# Tuning a nanobody against a DUF523 domain-containing protein

The target is a DUF523 domain-containing protein from Bacillota.

Target sequence: MEVLVQKGYGILQLPCPETLALGICRPPMNYDDYNTTEHRKLCERLCDIPVQMIRRHHEAGDTLVGMIGIQDSPNCAISGRRGVFMEILLEQLEKVSLPLPRIEVPVEYSEGKPEVQTAFLHELDQWIKEND

Starting nanobody, numbered sequentially rather than by an antibody scheme: DVQLVESGGGLVQPGGSLRLSCAASGDFLDVNNMGWYRQAPGKQRELVATISDSGNIRYADSVKGRFTISRDNAKNTVYLQMNSLRPEDTAVYYCNADVALRPRRYNDYWGQGTLVTVSS

The two are predicted to dock like this:
Amino acid sequence: MEVLVQKGYGILQLPCPETLALGICRPPMNYDDYNTTEHRKLCERLCDIPVQMIRRHHEAGDTLVGMIGIQDSPNCAISGRRGVFMEILLEQLEKVSLPLPRIEVPVEYSEGKPEVQTAFLHELDQWIKEND
Amino acid sequence: DVQLVESGGGLVQPGGSLRLSCAASGDFLDVNNMGWYRQAPGKQRELVATISDSGNIRYADSVKGRFTISRDNAKNTVYLQMNSLRPEDTAVYYCNADVALRPRRYNDYWGQGTLVTVSS
């Protein structure tokens, strides 16, 4: 995030459905634990404001570069088993004709390996320029 | 570039069946999710079904139990078997694919659509 701010890009941070449902001190959970009617309804509510903000930026003529997902996240993965929140968000964006390009943070990034982090930040920079 | 080509639409009586197919072709690294959307006149495009490259499936509630999505990863082809068709299933059906031209970077691609009409 620091790199994006230093380059002057706006960041829309999405609400965390796991924290809102379970709090900060929550156990590790998988896709099946989040794939419930109750959690999906929470995700639908959490998408209302972000989708409206995205629409207003589009209507104002702002460039929408894309979205960042997190590999293997039960809520935010793009590839493999798509995260529950990501499924709902993308569906709502399609309904308003605002599909966005996507980039996915590799699972190894959170393991603190400097070479993975440096390589991904380089990819992110290139991807932003491709979509700007 | 990437092309999605749908086939299998047509006119069918209520209670009938149709099988749609859609092949992705072009210069790409990988195809992630594939799926079907539909748009009836005067309505927004809506999800019908999706299938990931690892076989994870999701259906719209309105088609569960009647429609079956499947894919052939070797051919980058997605199928929609539509059974027990109803007049409200009448729409243009669009193939959608989430395609990576480069690692970890995904975009939506759409076919031109195939018309399905369910009428007596």

All structures and changes in binding described here are computed predictions, and none has been measured in the lab.

## CDR3 and the CDR2 salt bridges

The first variant, R104G/Y106K, is predicted to be very harmful. In the starting nanobody, these CDR3 residues make backbone-to-backbone hydrogen bonds with a target strand, Arg104 with target Glu104 and Tyr106 with target Arg102. Arg104 also touches target Pro106 and forms a salt bridge with target Glu123, while Tyr106 rests on target Ile78 and Ser79. The variant cannot be placed reliably on the target. Glycine's flexibility and the missing aromatic ring are both plausible causes.

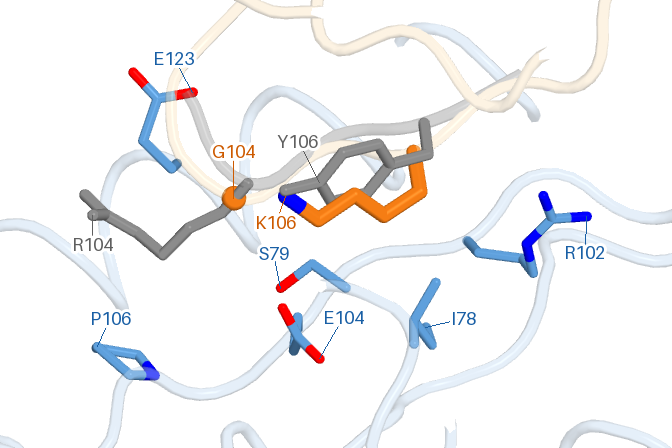
R104G/Y106K near target Ile78, Ser79, Arg102, Glu104, Pro106 and Glu123, with old side chains in gray, new ones in orange and target residues in blue. Throughout, dashed lines are the polar contacts of just the one model drawn; a bond that most other predictions lack is treated as absent in the text.

R102I/D108G is predicted to be harmless but brings no gain, so the starting design stays. The binder gives up the salt bridges from its Arg102 to target Glu130, its Asp108 to target Arg102, and its Arg45 to target Glu94. New contacts may compensate, including hydrogen bonds from binder Asn32 to the target's Gly80 backbone and from binder Trp110 to target Glu94.

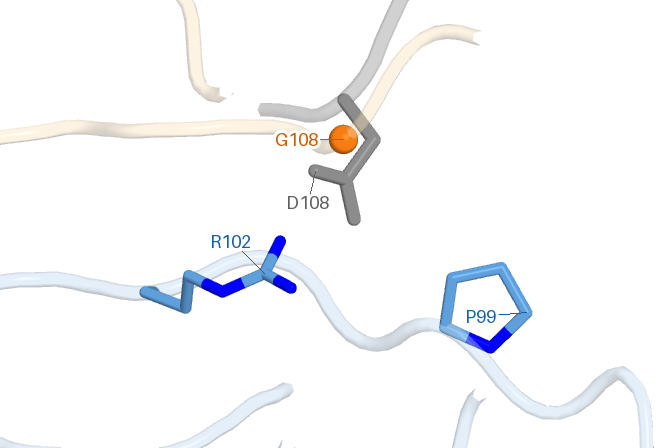
D108G beside target Pro99 and Arg102.

For R58S/Y106R, the predicted effect is negative. Binder Arg58, in CDR2, forms salt bridges with target Glu87 and Glu91 despite the like charge of target Arg40 nearby. A short, neutral serine cannot supply that pairing, and Y106R removes the ring lying on target Ile78 and Ser79. The modelled placement is too uncertain to show which loss matters.

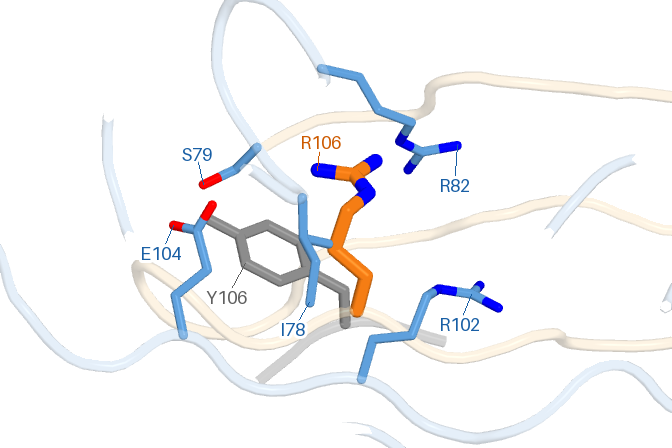
Y106R among target Ile78, Ser79, Arg82 and Arg102.

## Around the target's strand and neighbouring loops

N33R/R104H is predicted to stabilize the complex and becomes the best design so far. In CDR1, Asn33 only grazes the target, whereas Arg33 hydrogen-bonds to the target's Gly80 backbone and lies against target Arg82, despite their like charges. Binder His104 keeps the backbone bond and the contact with target Pro106, and adds target Phe120, a suitable neighbour for a flat ring. The salt bridge to target Glu123 passes to binder Arg102, which leaves target Glu130. Either substitution, or both, could account for the gain.

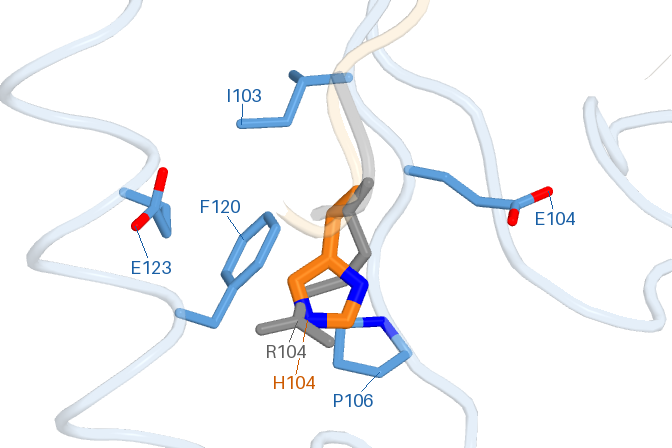
R104H with target Glu104, Pro106, Phe120 and Glu123.

Built on that design, S54W/H104V is predicted to be harmful and is dropped. Trp54 in CDR2 makes fuller contact with target Gly80 than serine does. Binder Val104 retains the backbone bond and touches target Ile103, Phe120 and Glu123, but loses Pro106. A branched side chain may fit here less well than a ring, although the bulky tryptophan could also be responsible.

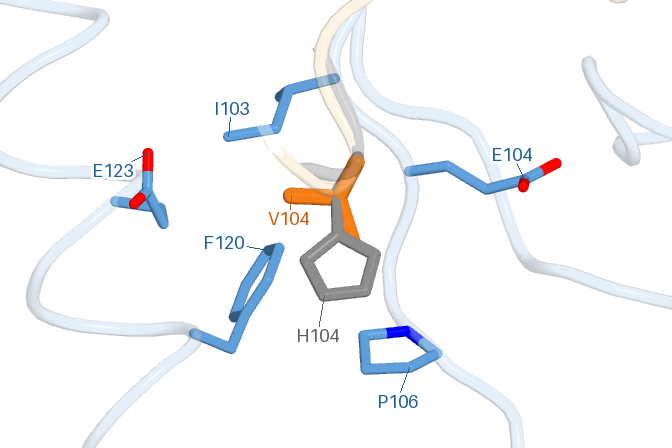
H104V alongside target Ile103, Pro106, Phe120 and Glu123.

P103R/N107S, within CDR3, is predicted to destabilize the complex. Arg103, like the proline it replaces, only brushes target Glu123, and Ser107 has less contact with target Pro101 than asparagine has. Binder Arg102 also loses its salt bridge to target Glu123, and binder His104 leaves target Phe120. Proline's rigidity may help position those neighbours.

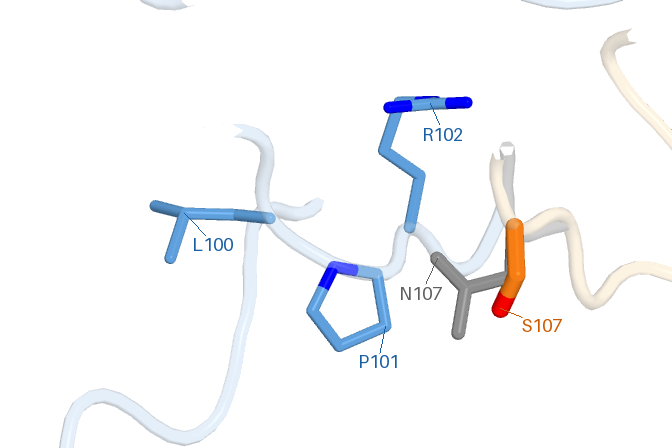
N107S next to target Leu100, Pro101 and Arg102.

The predicted effect of N56Y/N107W is positive, and both substitutions are carried forward. Binder Tyr56 lies against target Arg81, as the asparagine does. Where binder Asn107 reaches only target Pro101, Trp107 spreads across Pro99, Leu100 and Pro101. Covering this nonpolar stretch with a broad ring is a plausible source of the gain, though the tyrosine may contribute too.

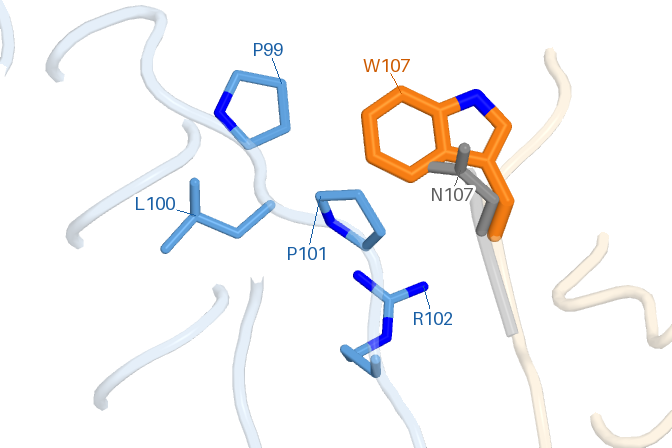
N107W with target Pro99, Leu100, Pro101 and Arg102.

N32L/H104T is predicted to destabilize the complex severely. In the best design so far, CDR1 residue Asn32 hydrogen-bonds to the target backbone at Ile78 and Gly80, which a leucine side chain cannot do. H104T removes the ring that meets target Pro106 and Phe120. No dependable binding arrangement emerges, so the new contacts are unknown.

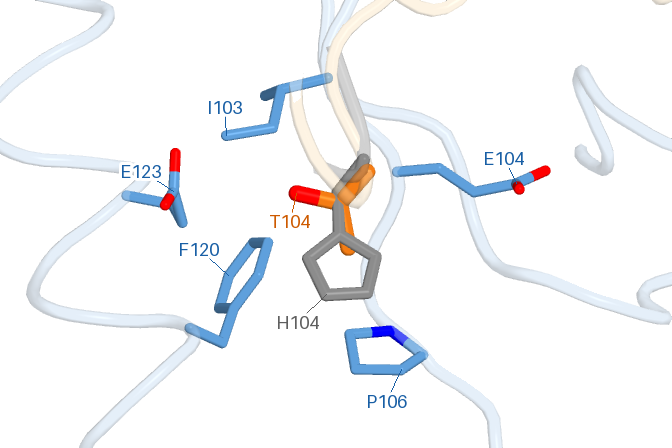
H104T near target Glu104, Pro106 and Phe120.

R102S/H104T is predicted to be harmful. Binder Ser102 loses the salt bridge to target Glu123. Binder Thr104 keeps the backbone bond and the contact with target Phe120 but, like valine, misses target Pro106. This variant shares H104T with the previous one and suffers less, which suggests that N32L contributes to that larger loss.

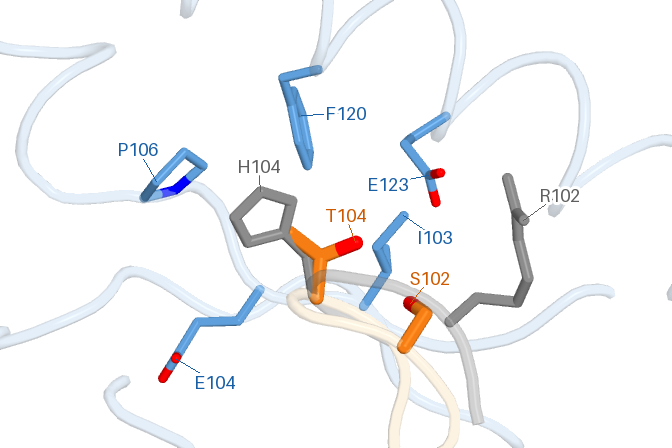
R102S/H104T beside target Glu104, Pro106, Phe120 and Glu123.

## The target loop from Ile78 to Arg82

D30N/D98E is predicted to be helpful and joins the best design so far. Position 30 in CDR1 has no lasting target contact with either residue. In CDR3, Glu98 forms the same salt bridges as Asp98, to target Arg82 and Arg102. Meanwhile, binder Asn32 loses its bond to target Gly80, and binder Pro103 its contact with target Glu123. The contacts do not explain the gain, though glutamate's extra reach might improve the pairing geometry.

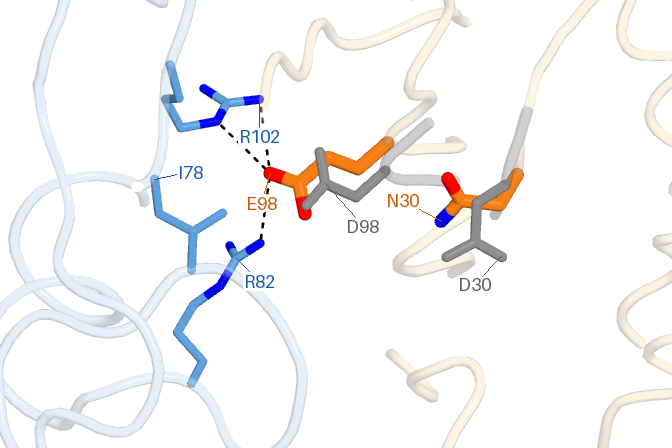
D30N/D98E with target Ile78, Arg82 and Arg102.

With D53S/S54E, the predicted effect is neutral, and the pair is not kept. It moves a negative charge one step along CDR2. Position 53 stays out of steady contact, and Glu54 only skims target Gly80 and Arg81, forming no salt bridge with the arginine.

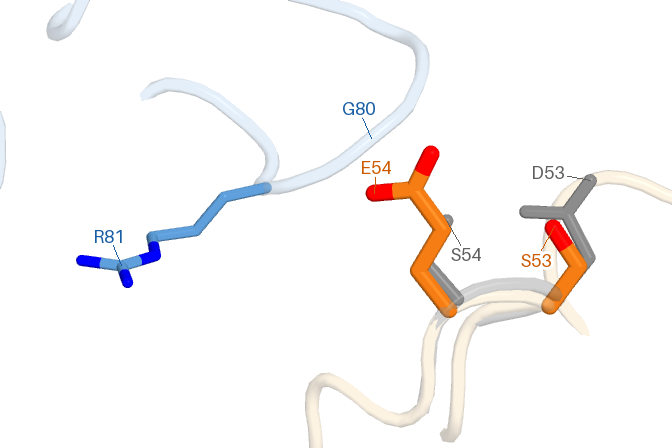
D53S/S54E near target Gly80 and Arg81.

N32D/R58V has a strongly negative predicted effect. Binder Asp32 still touches target Ser79 but loses the hydrogen bond to the Ile78 backbone, perhaps because aspartate lacks asparagine's side-chain donor. Binder Val58 gives up the salt bridges to target Glu87 and Glu91, and binder Trp107 slips off target Pro99 and Leu100. New bonds from binder Arg33 to the target loop's backbone do not make up the difference.

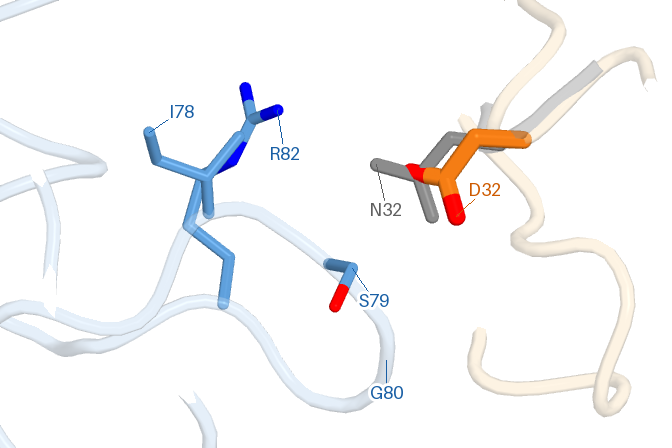
N32D among target Ile78, Ser79, Gly80 and Arg82.

## The target's C-terminal helix and the loop contacts

Y56G/R105H is predicted to be very harmful. Binder Tyr56 now covers target Gly80 and Arg81, and glycine loses that contact. Binder Arg105 lies along target Ile103 and Trp127 while forming salt bridges with Glu123 and Glu130. His105 preserves the packing and hydrogen-bonds to target Glu123, but makes neither salt bridge. Although binder Arg102 picks up target Glu130, the lost charge, the lost tyrosine or both appear costly.

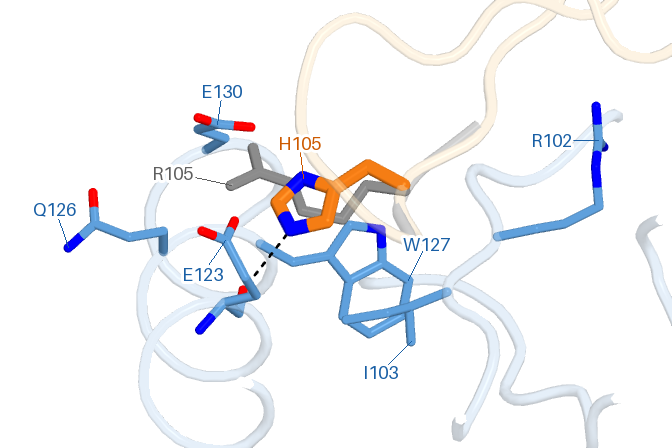
R105H with target Ile103, Glu123, Gln126, Trp127 and Glu130.

V31I/D53S is predicted to be harmless, and the best design so far is unchanged. Neither the CDR1 position nor the CDR2 position engages the target consistently, before or after, which fits the lack of effect.

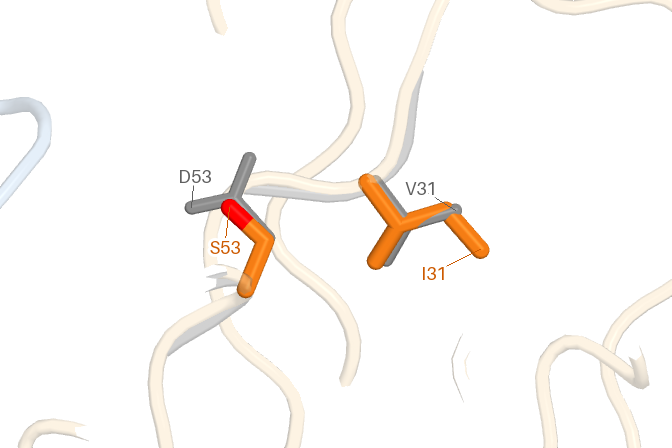
V31I/D53S, with no target residue close enough to be drawn.

R102K/D108E is predicted to destabilize the complex greatly, even though both charges are preserved. Binder Glu108 still pairs with target Arg102. Binder Lys102, however, loses the salt bridge to target Glu123 and scarcely reaches Glu130. Arginine's broad, forked end may suit that bridge better. The tolerated R102I/D108G variant comes from a design in which binder Arg102 pairs with Glu130 instead, so the position's importance may depend on its partner.

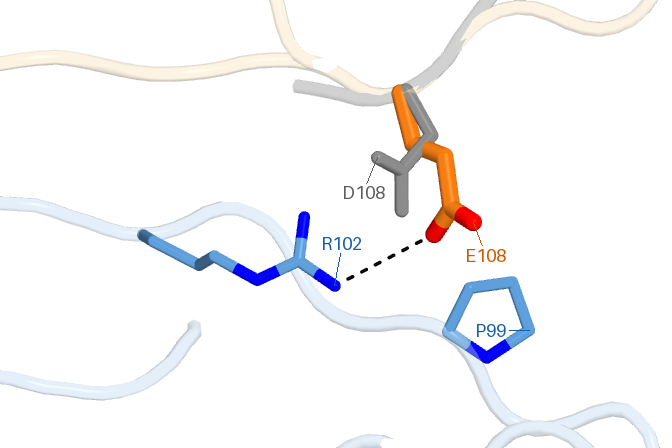
D108E next to target Pro99 and Arg102.

For Y56T/R102S, the predicted effect is large and negative. Binder Thr56 fails to keep tyrosine's contact with target Gly80 and Arg81, and binder Ser102 offers target Glu123 a hydrogen bond in place of a salt bridge. Both variants that shrink Tyr56 fare badly, hinting that its ring is useful, but neither tests it alone.

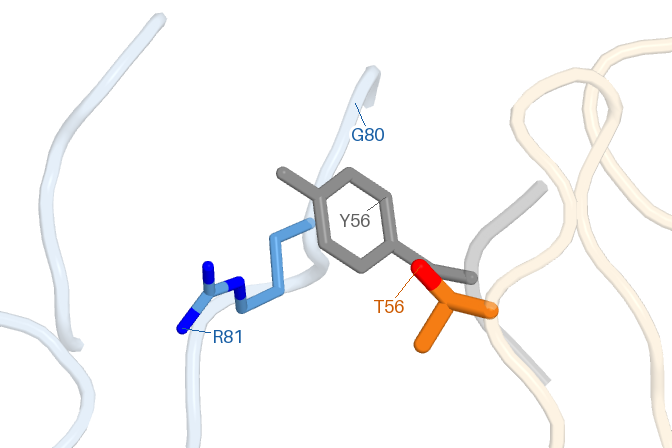
Y56T beside target Gly80 and Arg81.

R33P/Y106R is predicted to be severely harmful. Binder Pro33 touches target Ser79 instead of Arg82, and the adjacent Asn32 loses its contacts with target Ile78 and Ser79, as might happen if proline reshapes CDR1. Binder Arg106 keeps the backbone bond and lies against target Ile78, Ser79 and Arg102, but puts a positive charge beside that target arginine. Either change could explain the loss.

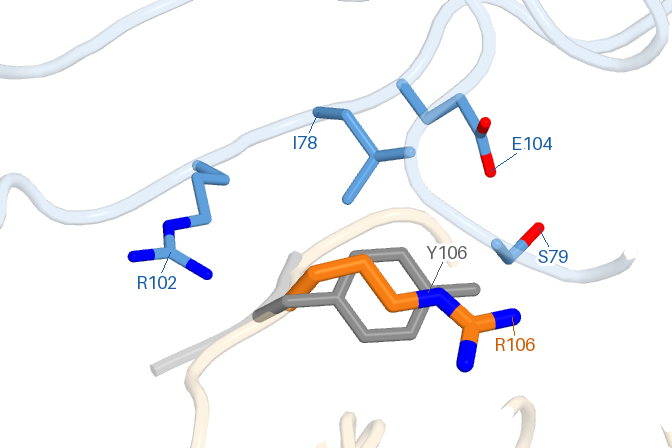
Y106R alongside target Ile78, Ser79, Arg102 and Glu104.

## The whole interface

The best design overall carries D30N/N33R/N56Y/D98E/R104H/N107W, and its predicted binding is far better than that of the starting nanobody.

Final sequence: DVQLVESGGGLVQPGGSLRLSCAASGDFLNVNRMGWYRQAPGKQRELVATISDSGYIRYADSVKGRFTISRDNAKNTVYLQMNSLRPEDTAVYYCNAEVALRPHRYWDYWGQGTLVTVSS

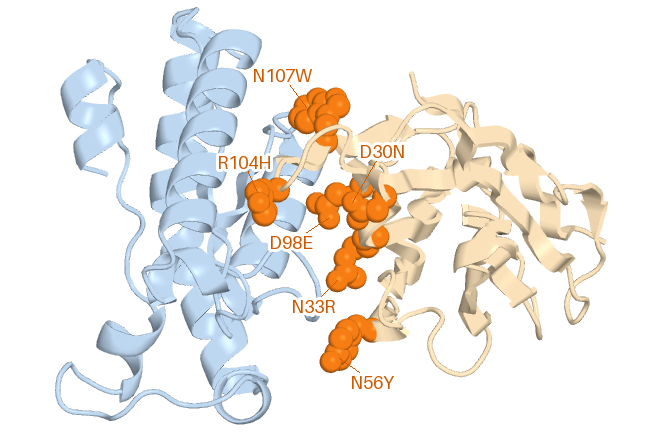
The final complex, with the target in pale blue, the binder in pale orange and side chains that differ from the start as orange spheres.

Because every variant changes a pair of residues, preferences at single positions are inferences. The predictions favor a CDR3 whose backbone pairs with the target strand through binder positions 104 and 106, with rings covering the nonpolar surfaces nearby: His104 on target Pro106 and Phe120, Tyr106 on target Ile78, and Trp107 on target Pro99 to Pro101.

They also favor complementary charges. Binder Arg102 and Arg105 meet the target helix bearing Glu123 and Glu130, while binder Arg58 and Arg45 meet the one bearing Glu87, Glu91 and Glu94. Binder Glu98 pairs with target Arg82 and, together with binder Asp108, with target Arg102. Along the target loop from Ile78 to Arg82, the favored binder has a hydrogen-bonding asparagine at 32, a long arginine at 33 and a tyrosine at 56.

The predictions argue against a positive charge at binder position 106, leucine or aspartate at 32, proline at 33, and small side chains at 56, 58, 104 or 107. They also discourage replacing the binder arginines that pair with target Glu123, even with lysine or histidine. Binder positions 31 and 53, which make no steady contact, appear to leave more freedom.